# Designing an antibody Fv against a dinitrogenase cofactor biosynthesis protein

The target is a dinitrogenase iron-molybdenum cofactor biosynthesis domain-containing protein from Pseudomonadota.

Target sequence: MKIAIAVTSSEEDAHVDRRGARAPYYLILTTDSGLSKILSNPVSQDERRVGPQAAAFLVSEGVDEVVAGDFGPKFRAELENNKITCTEMTGTASQVIDKLMS

Starting heavy and light chains, each numbered sequentially: VH: DVQLKQSGSSLVQPSQSLSVTCTVSGFSLTDYNVHWVRQSPGKGLEWLGVINDDGETTYNAAFISRLSITKDNSKSQVFFKMNSLQARDTAIYYCARGLDDDDIPSGMDYWGQGTSVTVSS VL: DIQVTQTPSSLSASLGGKVTITCKTSQDIDQSLAWYQHKPGKGPRLLIHYASELQPGIPSRFSGSGSGRDYSFSISNLEPEDIATYYCLQTYGSFTFGGGTKLEIK

A model of the two together, with the target as the first chain:
Amino acid sequence: MKIAIAVTSSEEDAHVDRRGARAPYYLILTTDSGLSKILSNPVSQDERRVGPQAAAFLVSEGVDEVVAGDFGPKFRAELENNKITCTEMTGTASQVIDKLMS
Amino acid sequence: DVQLKQSGSSLVQPSQSLSVTCTVSGFSLTDYNVHWVRQSPGKGLEWLGVINDDGETTYNAAFISRLSITKDNSKSQVFFKMNSLQARDTAIYYCARGLDDDDIPSGMDYWGQGTSVTVSS
Amino acid sequence: DIQVTQTPSSLSASLGGKVTITCKTSQDIDQSLAWYQHKPGKGPRLLIHYASELQPGIPSRFSGSGSGRDYSFSISNLEPEDIATYYCLQTYGSFTFGGGTKLEIK
């Protein structure tokens, strides 16, 4: 299972970003192995259609779940149409990973 | 290229209504929210409400009973109407484009020139 | 309703100096805060959004920080064109401006 965590920076213990679609980075957690990697969000600075475009990016990465502080309505709709779970959480990446892996 | 142009200044009698038209260019009203803000001498900046790209509105609770925001997407126009004006409503009224196309609202990046409204006695 | 308390209401500082303005909110707004510059006769100018993200074209001597309920805005290397009133804006719920800070350069 792959989980994308929207994060505010590429630092090891970044904060979860409120902006599900415009976060500068996603931390990709593979729950079977516990391994994680950081990806830049290619659409975070785009002028338009950020929700659908961020969702398409996450679909292409094989993501099953997205964790963010909040989800814009078009971002949420597109994720749900692709059977990706939307989960609202706050805190640091390590705090969120601990909760997801427990 | 992004512009918001507002209709001109008004002198309004107490209890009358204010109407301001905001005409936009360089972007589509089906892609962006438009907010209304006023600046008064006593209170500084005050957010009044927003009309979303899908046409839904949210108003500041203090104004909800006398405020109406509508738009015509094909004419690129947003219409602001406020009823029952009193002296305390004397202000400069602005329309502004929302920052956050299709995501979490995060501010207003482009502003109209302002419409000066004076409520006489 | 999210209340915003901005301090101080006015400031006086020297050219080349540094000033700091704070905004406190009645609840956690998760960095959903913007900072505006407003000069007489002009529309407000967005400087910073999402607590710390500078708008394109805004000089790096403007900065913002904070989280939760406590946010700060600073201007370093003050220049004469920085004379203005500055406002924070919470964008978590229905928008709410702070009361403003009038900056003078002595």

Every structure and binding outcome here is a computed prediction, with no experimental measurement behind it.

## 1. Heavy T57A and light T91V

Heavy Thr57, in CDR-H2, has no stable contact with the target, and light Thr91, in CDR-L3, only grazes target Arg18. Is predicted binding enhanced by heavy T57A together with light T91V?

No, it is greatly diminished, and the starting sequence remains the working design. The candidate cannot be placed reliably on the target. Both replacements remove a hydroxyl group, but the sparse original contacts do not explain the loss, and this pairing cannot assign the blame.

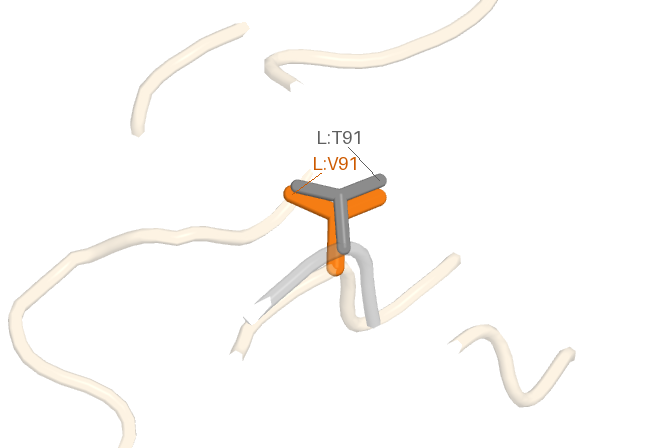
Light T91V, with the old side chain gray and the new one orange; target residues, blue in close-ups, are too distant to be drawn here. Throughout, dashed lines are the polar contacts of just the one model drawn; the text goes by what most predictions agree on, which may be fewer bonds.

## 2. Heavy D100Y

Heavy Asp100, in CDR-H3, just brushes target Arg22. With D100Y, would the binder be expected to hold the target more firmly?

Yes, more firmly, and this candidate becomes the working design. The tyrosine rests against target Arg22, which also gains a salt bridge to heavy Asp103, while light Asp30 stops packing against target Arg18. An aromatic ring offers arginine a broad surface, and here it may steady the side chain for pairing with the nearby acid.

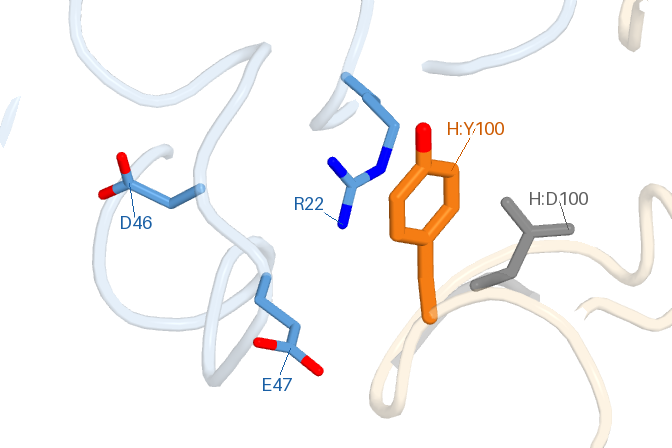
Heavy D100Y beside target Arg22, Asp46 and Glu47.

## 3. Light T91I

Light Thr91 makes only glancing contact with target Arg18. Does the prediction show gain, loss or no change from T91I?

A large loss, so threonine stays. The isoleucine's backbone hydrogen-bonds to target Arg18, but heavy Asp101 and Asp103 lose their salt bridges to target Arg48 and Arg22, respectively. The larger side chain may nudge CDR-H3 out of position.

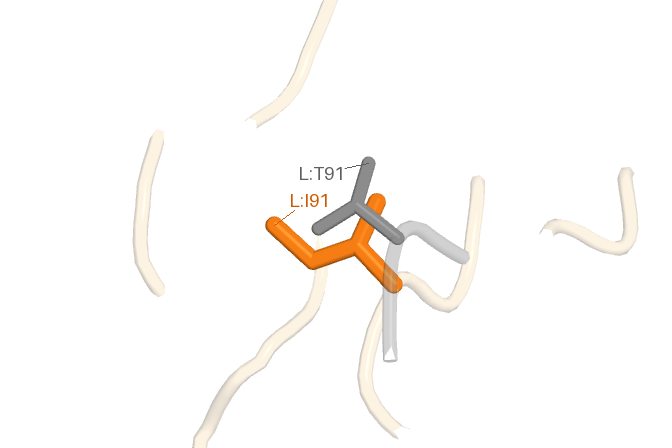
Light T91I, with no target residue near enough to be drawn.

## 4. Heavy Y100W and light Y50D

Heavy Tyr100 lies against target Arg22. Light Tyr50, in CDR-L2, packs along target Asp17, Arg18 and Arg19, hydrogen-bonding to Asp17 and the Arg18 backbone. Do heavy Y100W and light Y50D enhance modelled binding?

No, they sharply diminish it, and both tyrosines stay. No dependable bound arrangement emerges. Aspartate at light 50 would give up the ring's packing and bring negative charge near target Asp17. That is a plausible cause, although the bulkier tryptophan could also contribute.

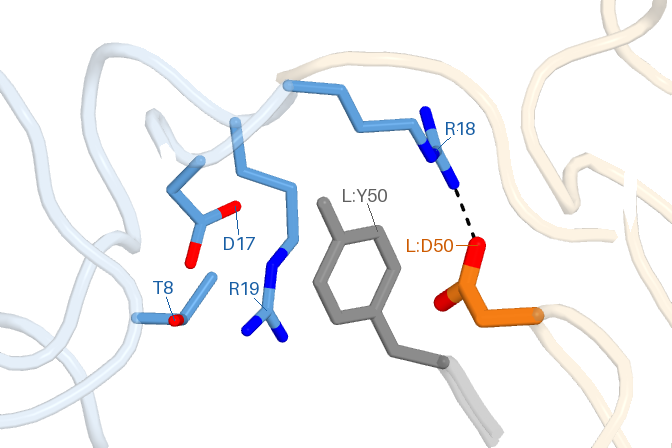
Light Y50D with target Thr8, Asp17, Arg18 and Arg19.

## 5. Heavy D53Y

Heavy Asp53, in CDR-H2, forms a salt bridge with target Lys74. Would a binder carrying D53Y be predicted to grip more firmly?

No, about as firmly as before, and the working design keeps its aspartate. The tyrosine packs against target Lys74, and the backbone of heavy Asp101 gains a hydrogen bond to the same lysine. These contacts seem to make up for the missing charge pair.

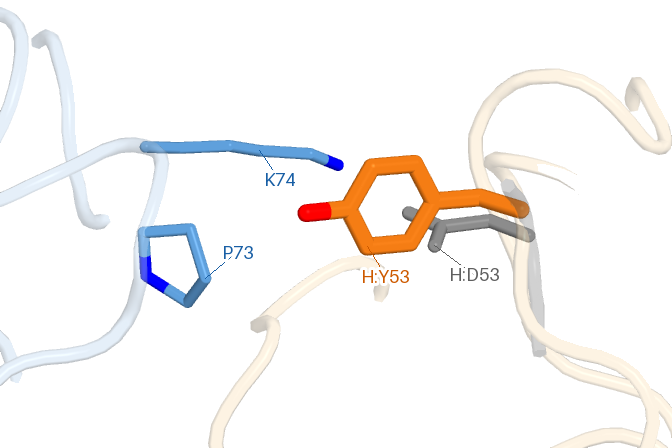
Heavy D53Y next to target Pro73 and Lys74.

## 6. Heavy D103T and light Y92Q

Heavy Asp103, in CDR-H3, meets target Arg22 through packing and a salt bridge, while light Tyr92, in CDR-L3, leans on target Arg18. Is gain, loss or no change expected from heavy D103T with light Y92Q?

A large loss, and neither replacement is kept. Each new residue scarcely reaches its arginine. Threonine lacks the negative charge and glutamine lacks the ring, so both probably offer less to an arginine, though their separate costs are unknown.

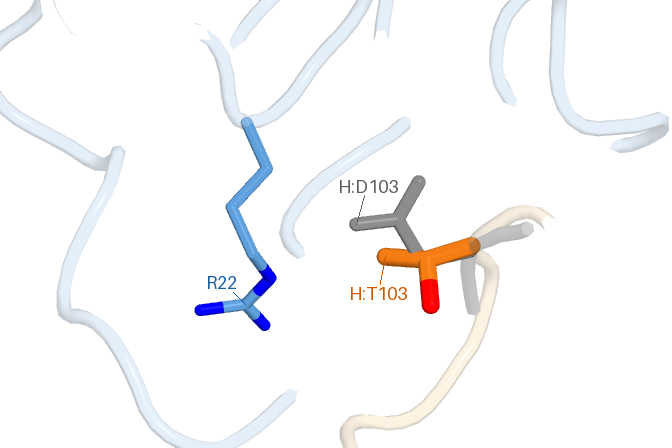
Heavy D103T with target Arg22.

## 7. Light S32R and light Y92E

Light Ser32, in CDR-L1, hydrogen-bonds to target Arg18, the residue that light Tyr92 packs against. Is computed binding enhanced by S32R combined with Y92E?

No, it is greatly diminished, and the working design stands. The modelling finds no convincing complex. An arginine at light 32 could crowd and repel target Arg18, while glutamate at light 92, despite its complementary charge, removes an aromatic surface. Either or both may be responsible.

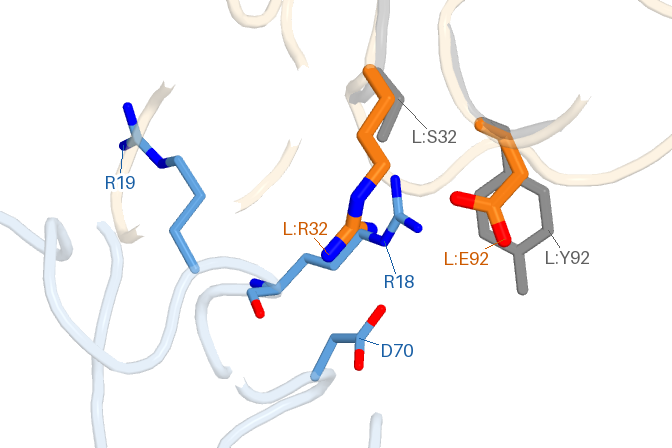
Light S32R and Y92E, overlaid on the earlier design's pose, with target Arg18, Arg19 and Asp70.

## 8. Heavy D31Q

Heavy Asp31, in CDR-H1, makes a salt bridge with target Arg48. With D31Q in place, would the modelled binder hold on more firmly?

No, far less firmly, so aspartate stays. The candidate's position on the target becomes uncertain. Glutamine can still form hydrogen bonds, but it is longer and uncharged, which suggests that the charge pair with target Arg48 is an important anchor.

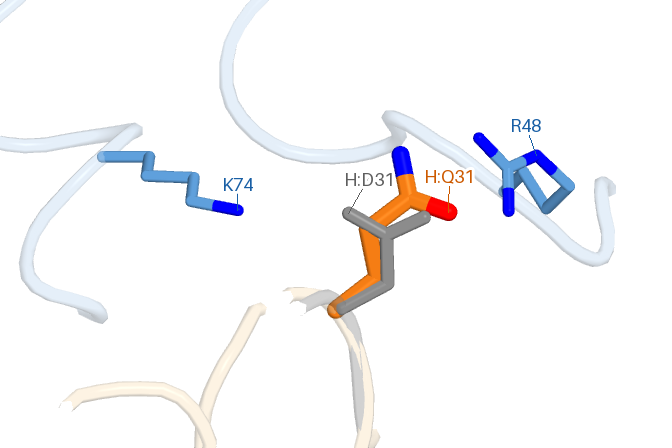
Heavy D31Q, overlaid on the earlier design's pose, with target Arg48 and Lys74.

## 9. Heavy I104Q

Heavy Ile104, in CDR-H3, nestles against target Arg18 and Asp70. Gain, loss or no change in predicted binding from I104Q?

A large loss, and the replacement is dropped. No trustworthy placement is found. Even charged target residues have nonpolar stretches, and a branched hydrocarbon probably fits against these better than a flexible amide that is costly to remove from water.

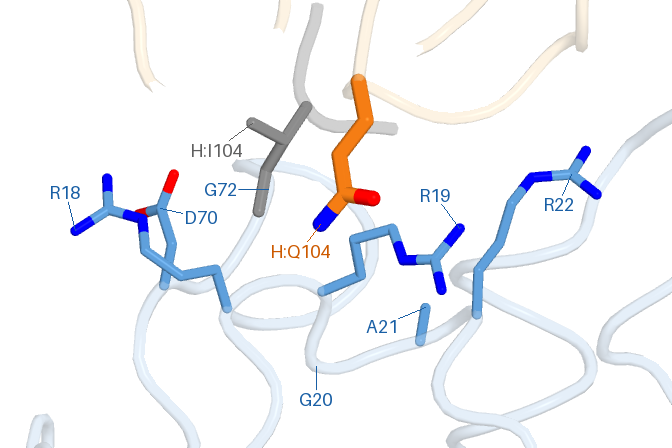
Heavy I104Q among target Arg18, Arg19, Gly20, Ala21, Arg22, Asp70 and Gly72.

## 10. Heavy R97W and heavy D102F

In CDR-H3, heavy Arg97 forms a salt bridge with target Glu47. Heavy Asp102 hydrogen-bonds to the backbone of target Gly51 and sits against target Lys74. Are R97W and D102F together predicted to enhance binding?

No, they diminish it severely, and neither is carried forward. The complex is too uncertain for its contacts to be read. Both replacements put bulky rings where charged groups made polar contacts, so lost pairing or crowding at either site could account for the result.

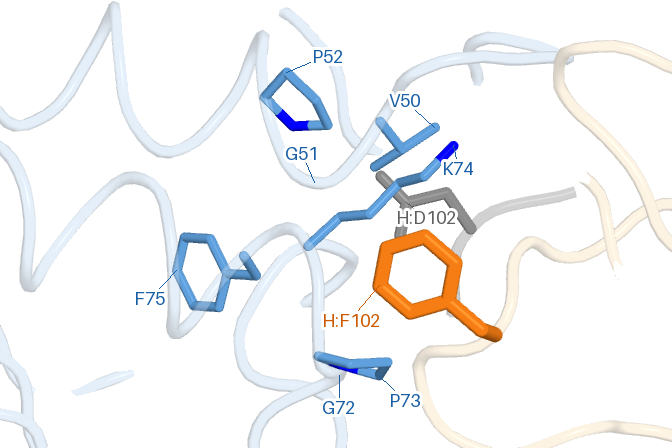
Heavy D102F near target Val50, Gly51, Pro52 and the stretch from Gly72 to Phe75.

## 11. Light Y50W

Light Tyr50 lies along target Asp17, Arg18 and Arg19, with hydrogen bonds to Asp17 and the Arg18 backbone. Would Y50W give a firmer predicted hold?

No, a much weaker one, so tyrosine stays. The candidate settles into no reliable binding mode. Tryptophan is aromatic, but it is larger and lacks the hydroxyl. Taken with candidate 4, this suggests that the site depends on tyrosine's particular combination of shape and hydrogen bonding.

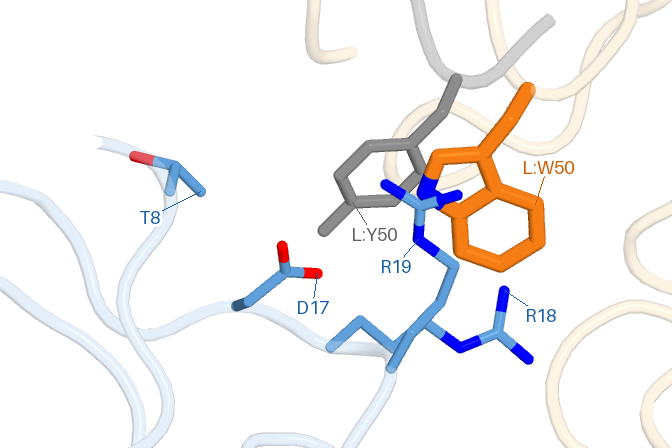
Light Y50W with target Thr8, Asp17, Arg18 and Arg19.

## 12. Light D30Q and light T91V

Light Asp30, in CDR-L1, only skims target Val16, Arg18 and Thr90, and light Thr91 grazes target Arg18. Does the modelling give gain, loss or no change from D30Q with T91V?

Gain, and both replacements join the working design. Light Gln30 packs against target Arg18, while light Val91 still hardly meets it. Elsewhere, heavy Asp31 gains packing against target Arg48, and heavy Asp102 loses its hydrogen bond to the target Gly51 backbone.

Glutamine's longer reach may help, but neither replacement is tested alone. Valine is close to threonine in size, which could explain why it is accommodated here when isoleucine in candidate 3 is not. Its presence also suggests that the loss in candidate 1 involves heavy T57A or the different surrounding sequence.

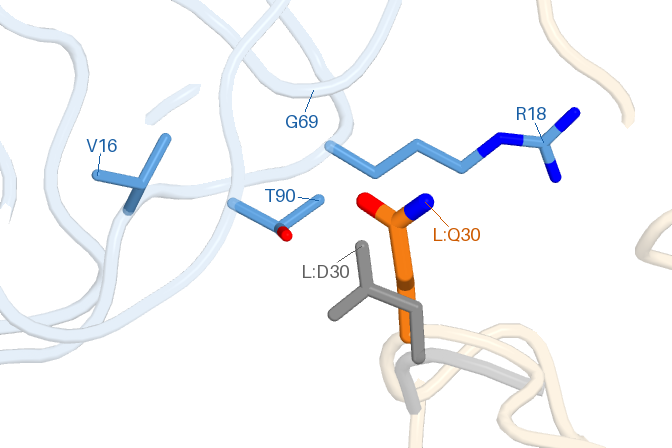
Light D30Q with target Val16, Arg18, Gly69 and Thr90.

## 13. Heavy D101N

Heavy Asp101, in CDR-H3, rests on target Arg48 and hydrogen-bonds to the backbone of target Arg49. Is predicted binding enhanced by D101N?

No, it is diminished, and aspartate stays. Asparagine loses those contacts and makes only a faint one with target Lys74. Because the side chains are so similar in shape, the negative charge is probably what holds this position against the target's arginines.

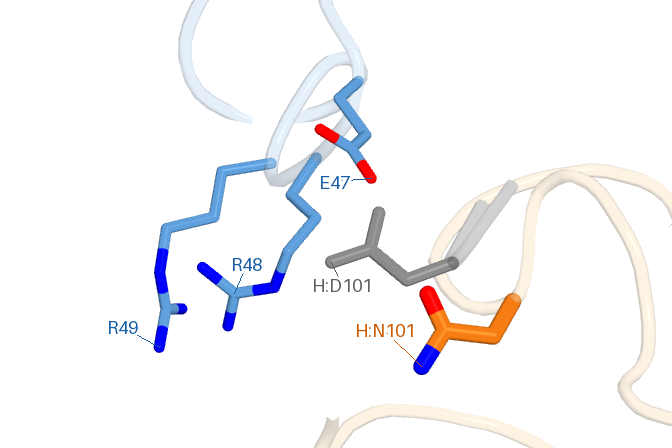
Heavy D101N beside target Glu47, Arg48 and Arg49.

## 14. Heavy G98D

Heavy Gly98, near the start of CDR-H3, makes no lasting contact with the target. With G98D, would the binder be expected to hold on more firmly?

Yes, more firmly, and the replacement enters the working design. The aspartate has no consistent target contact either, so the contacts do not explain the gain. It might restrain the loop or add long-range attraction to the arginine-rich site, but both ideas are conjecture.

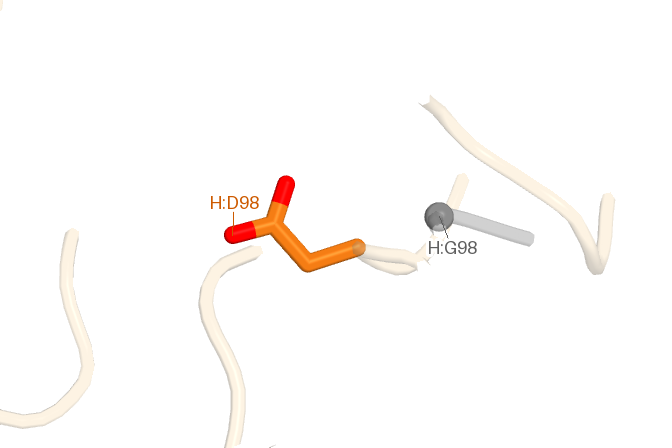
Heavy G98D, with no target residue close enough to appear.

## 15. Heavy I104G

In the working design, heavy Ile104 packs among target Arg18, Arg19, Asp70 and Phe71. Is the computed result of I104G gain, loss or no change?

A large loss, so isoleucine stays. Glycine keeps no stable contact with the target and probably leaves a gap between these target loops, while also loosening CDR-H3. Together with I104Q, this points to a need for nonpolar bulk.

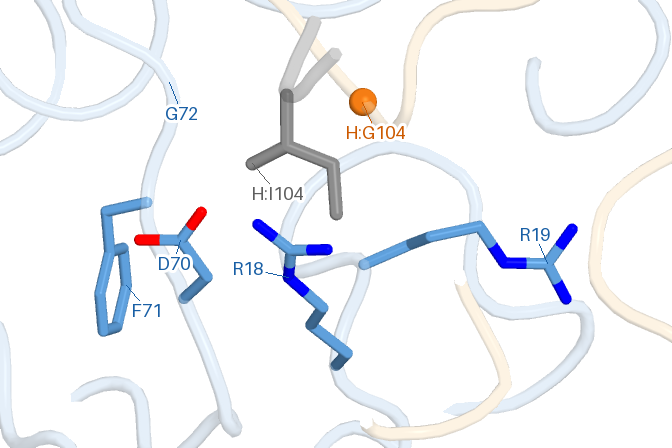
Heavy I104G with target Arg18, Arg19, Asp70, Phe71 and Gly72.

## The resulting design

Candidate 14 is the best overall, carrying heavy G98D and D100Y with light D30Q and T91V. It is predicted to bind far better than the starting design. Its interface is modelled with confidence and again includes the hydrogen bond from heavy Asp102 to the target Gly51 backbone.

Final sequence: VH: DVQLKQSGSSLVQPSQSLSVTCTVSGFSLTDYNVHWVRQSPGKGLEWLGVINDDGETTYNAAFISRLSITKDNSKSQVFFKMNSLQARDTAIYYCARDLYDDDIPSGMDYWGQGTSVTVSS VL: DIQVTQTPSSLSASLGGKVTITCKTSQDIQQSLAWYQHKPGKGPRLLIHYASELQPGIPSRFSGSGSGRDYSFSISNLEPEDIATYYCLQVYGSFTFGGGTKLEIK

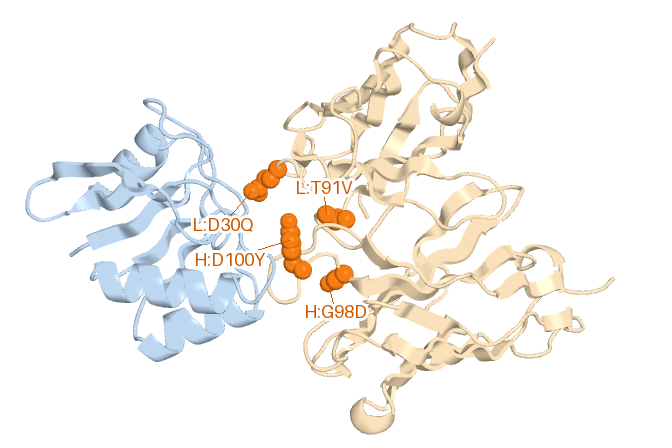
The whole final complex, with the target pale blue, the binder pale orange and the side chains that differ from the start as orange spheres.

## What this target wants from a binder

The predictions favor heavy-chain acids facing the target's basic residues: Asp31 and Asp101 at target Arg48, and Asp103 at target Arg22. Heavy Asp102 reaches the target Gly51 backbone, although it, like heavy Asp103, is only tested in a paired replacement. An acid is not always preferred, since tyrosine does better at heavy 100, against target Arg22, and about as well at heavy 53, against target Lys74.

Around target Asp17 to Arg19, the predictions favor a close fit. That means nonpolar isoleucine at heavy 104 and tyrosine's ring and hydroxyl at light 50. With less direct evidence, they also favor a small hydrogen-bonding residue at light 32 and an aromatic one at light 92. Light Glu53 pairs with target Arg19 but is never varied. Light Gln30 and Val91 help as a pair, and heavy Asp98 helps without steady target contact.

The changes to avoid, by these predictions, are neutralizing heavy 31 or 101, making heavy 104 polar or removing its side chain, putting tryptophan at light 50, and enlarging light 91 to isoleucine. Bulky rings placed together at heavy 97 and 102 are also disfavored.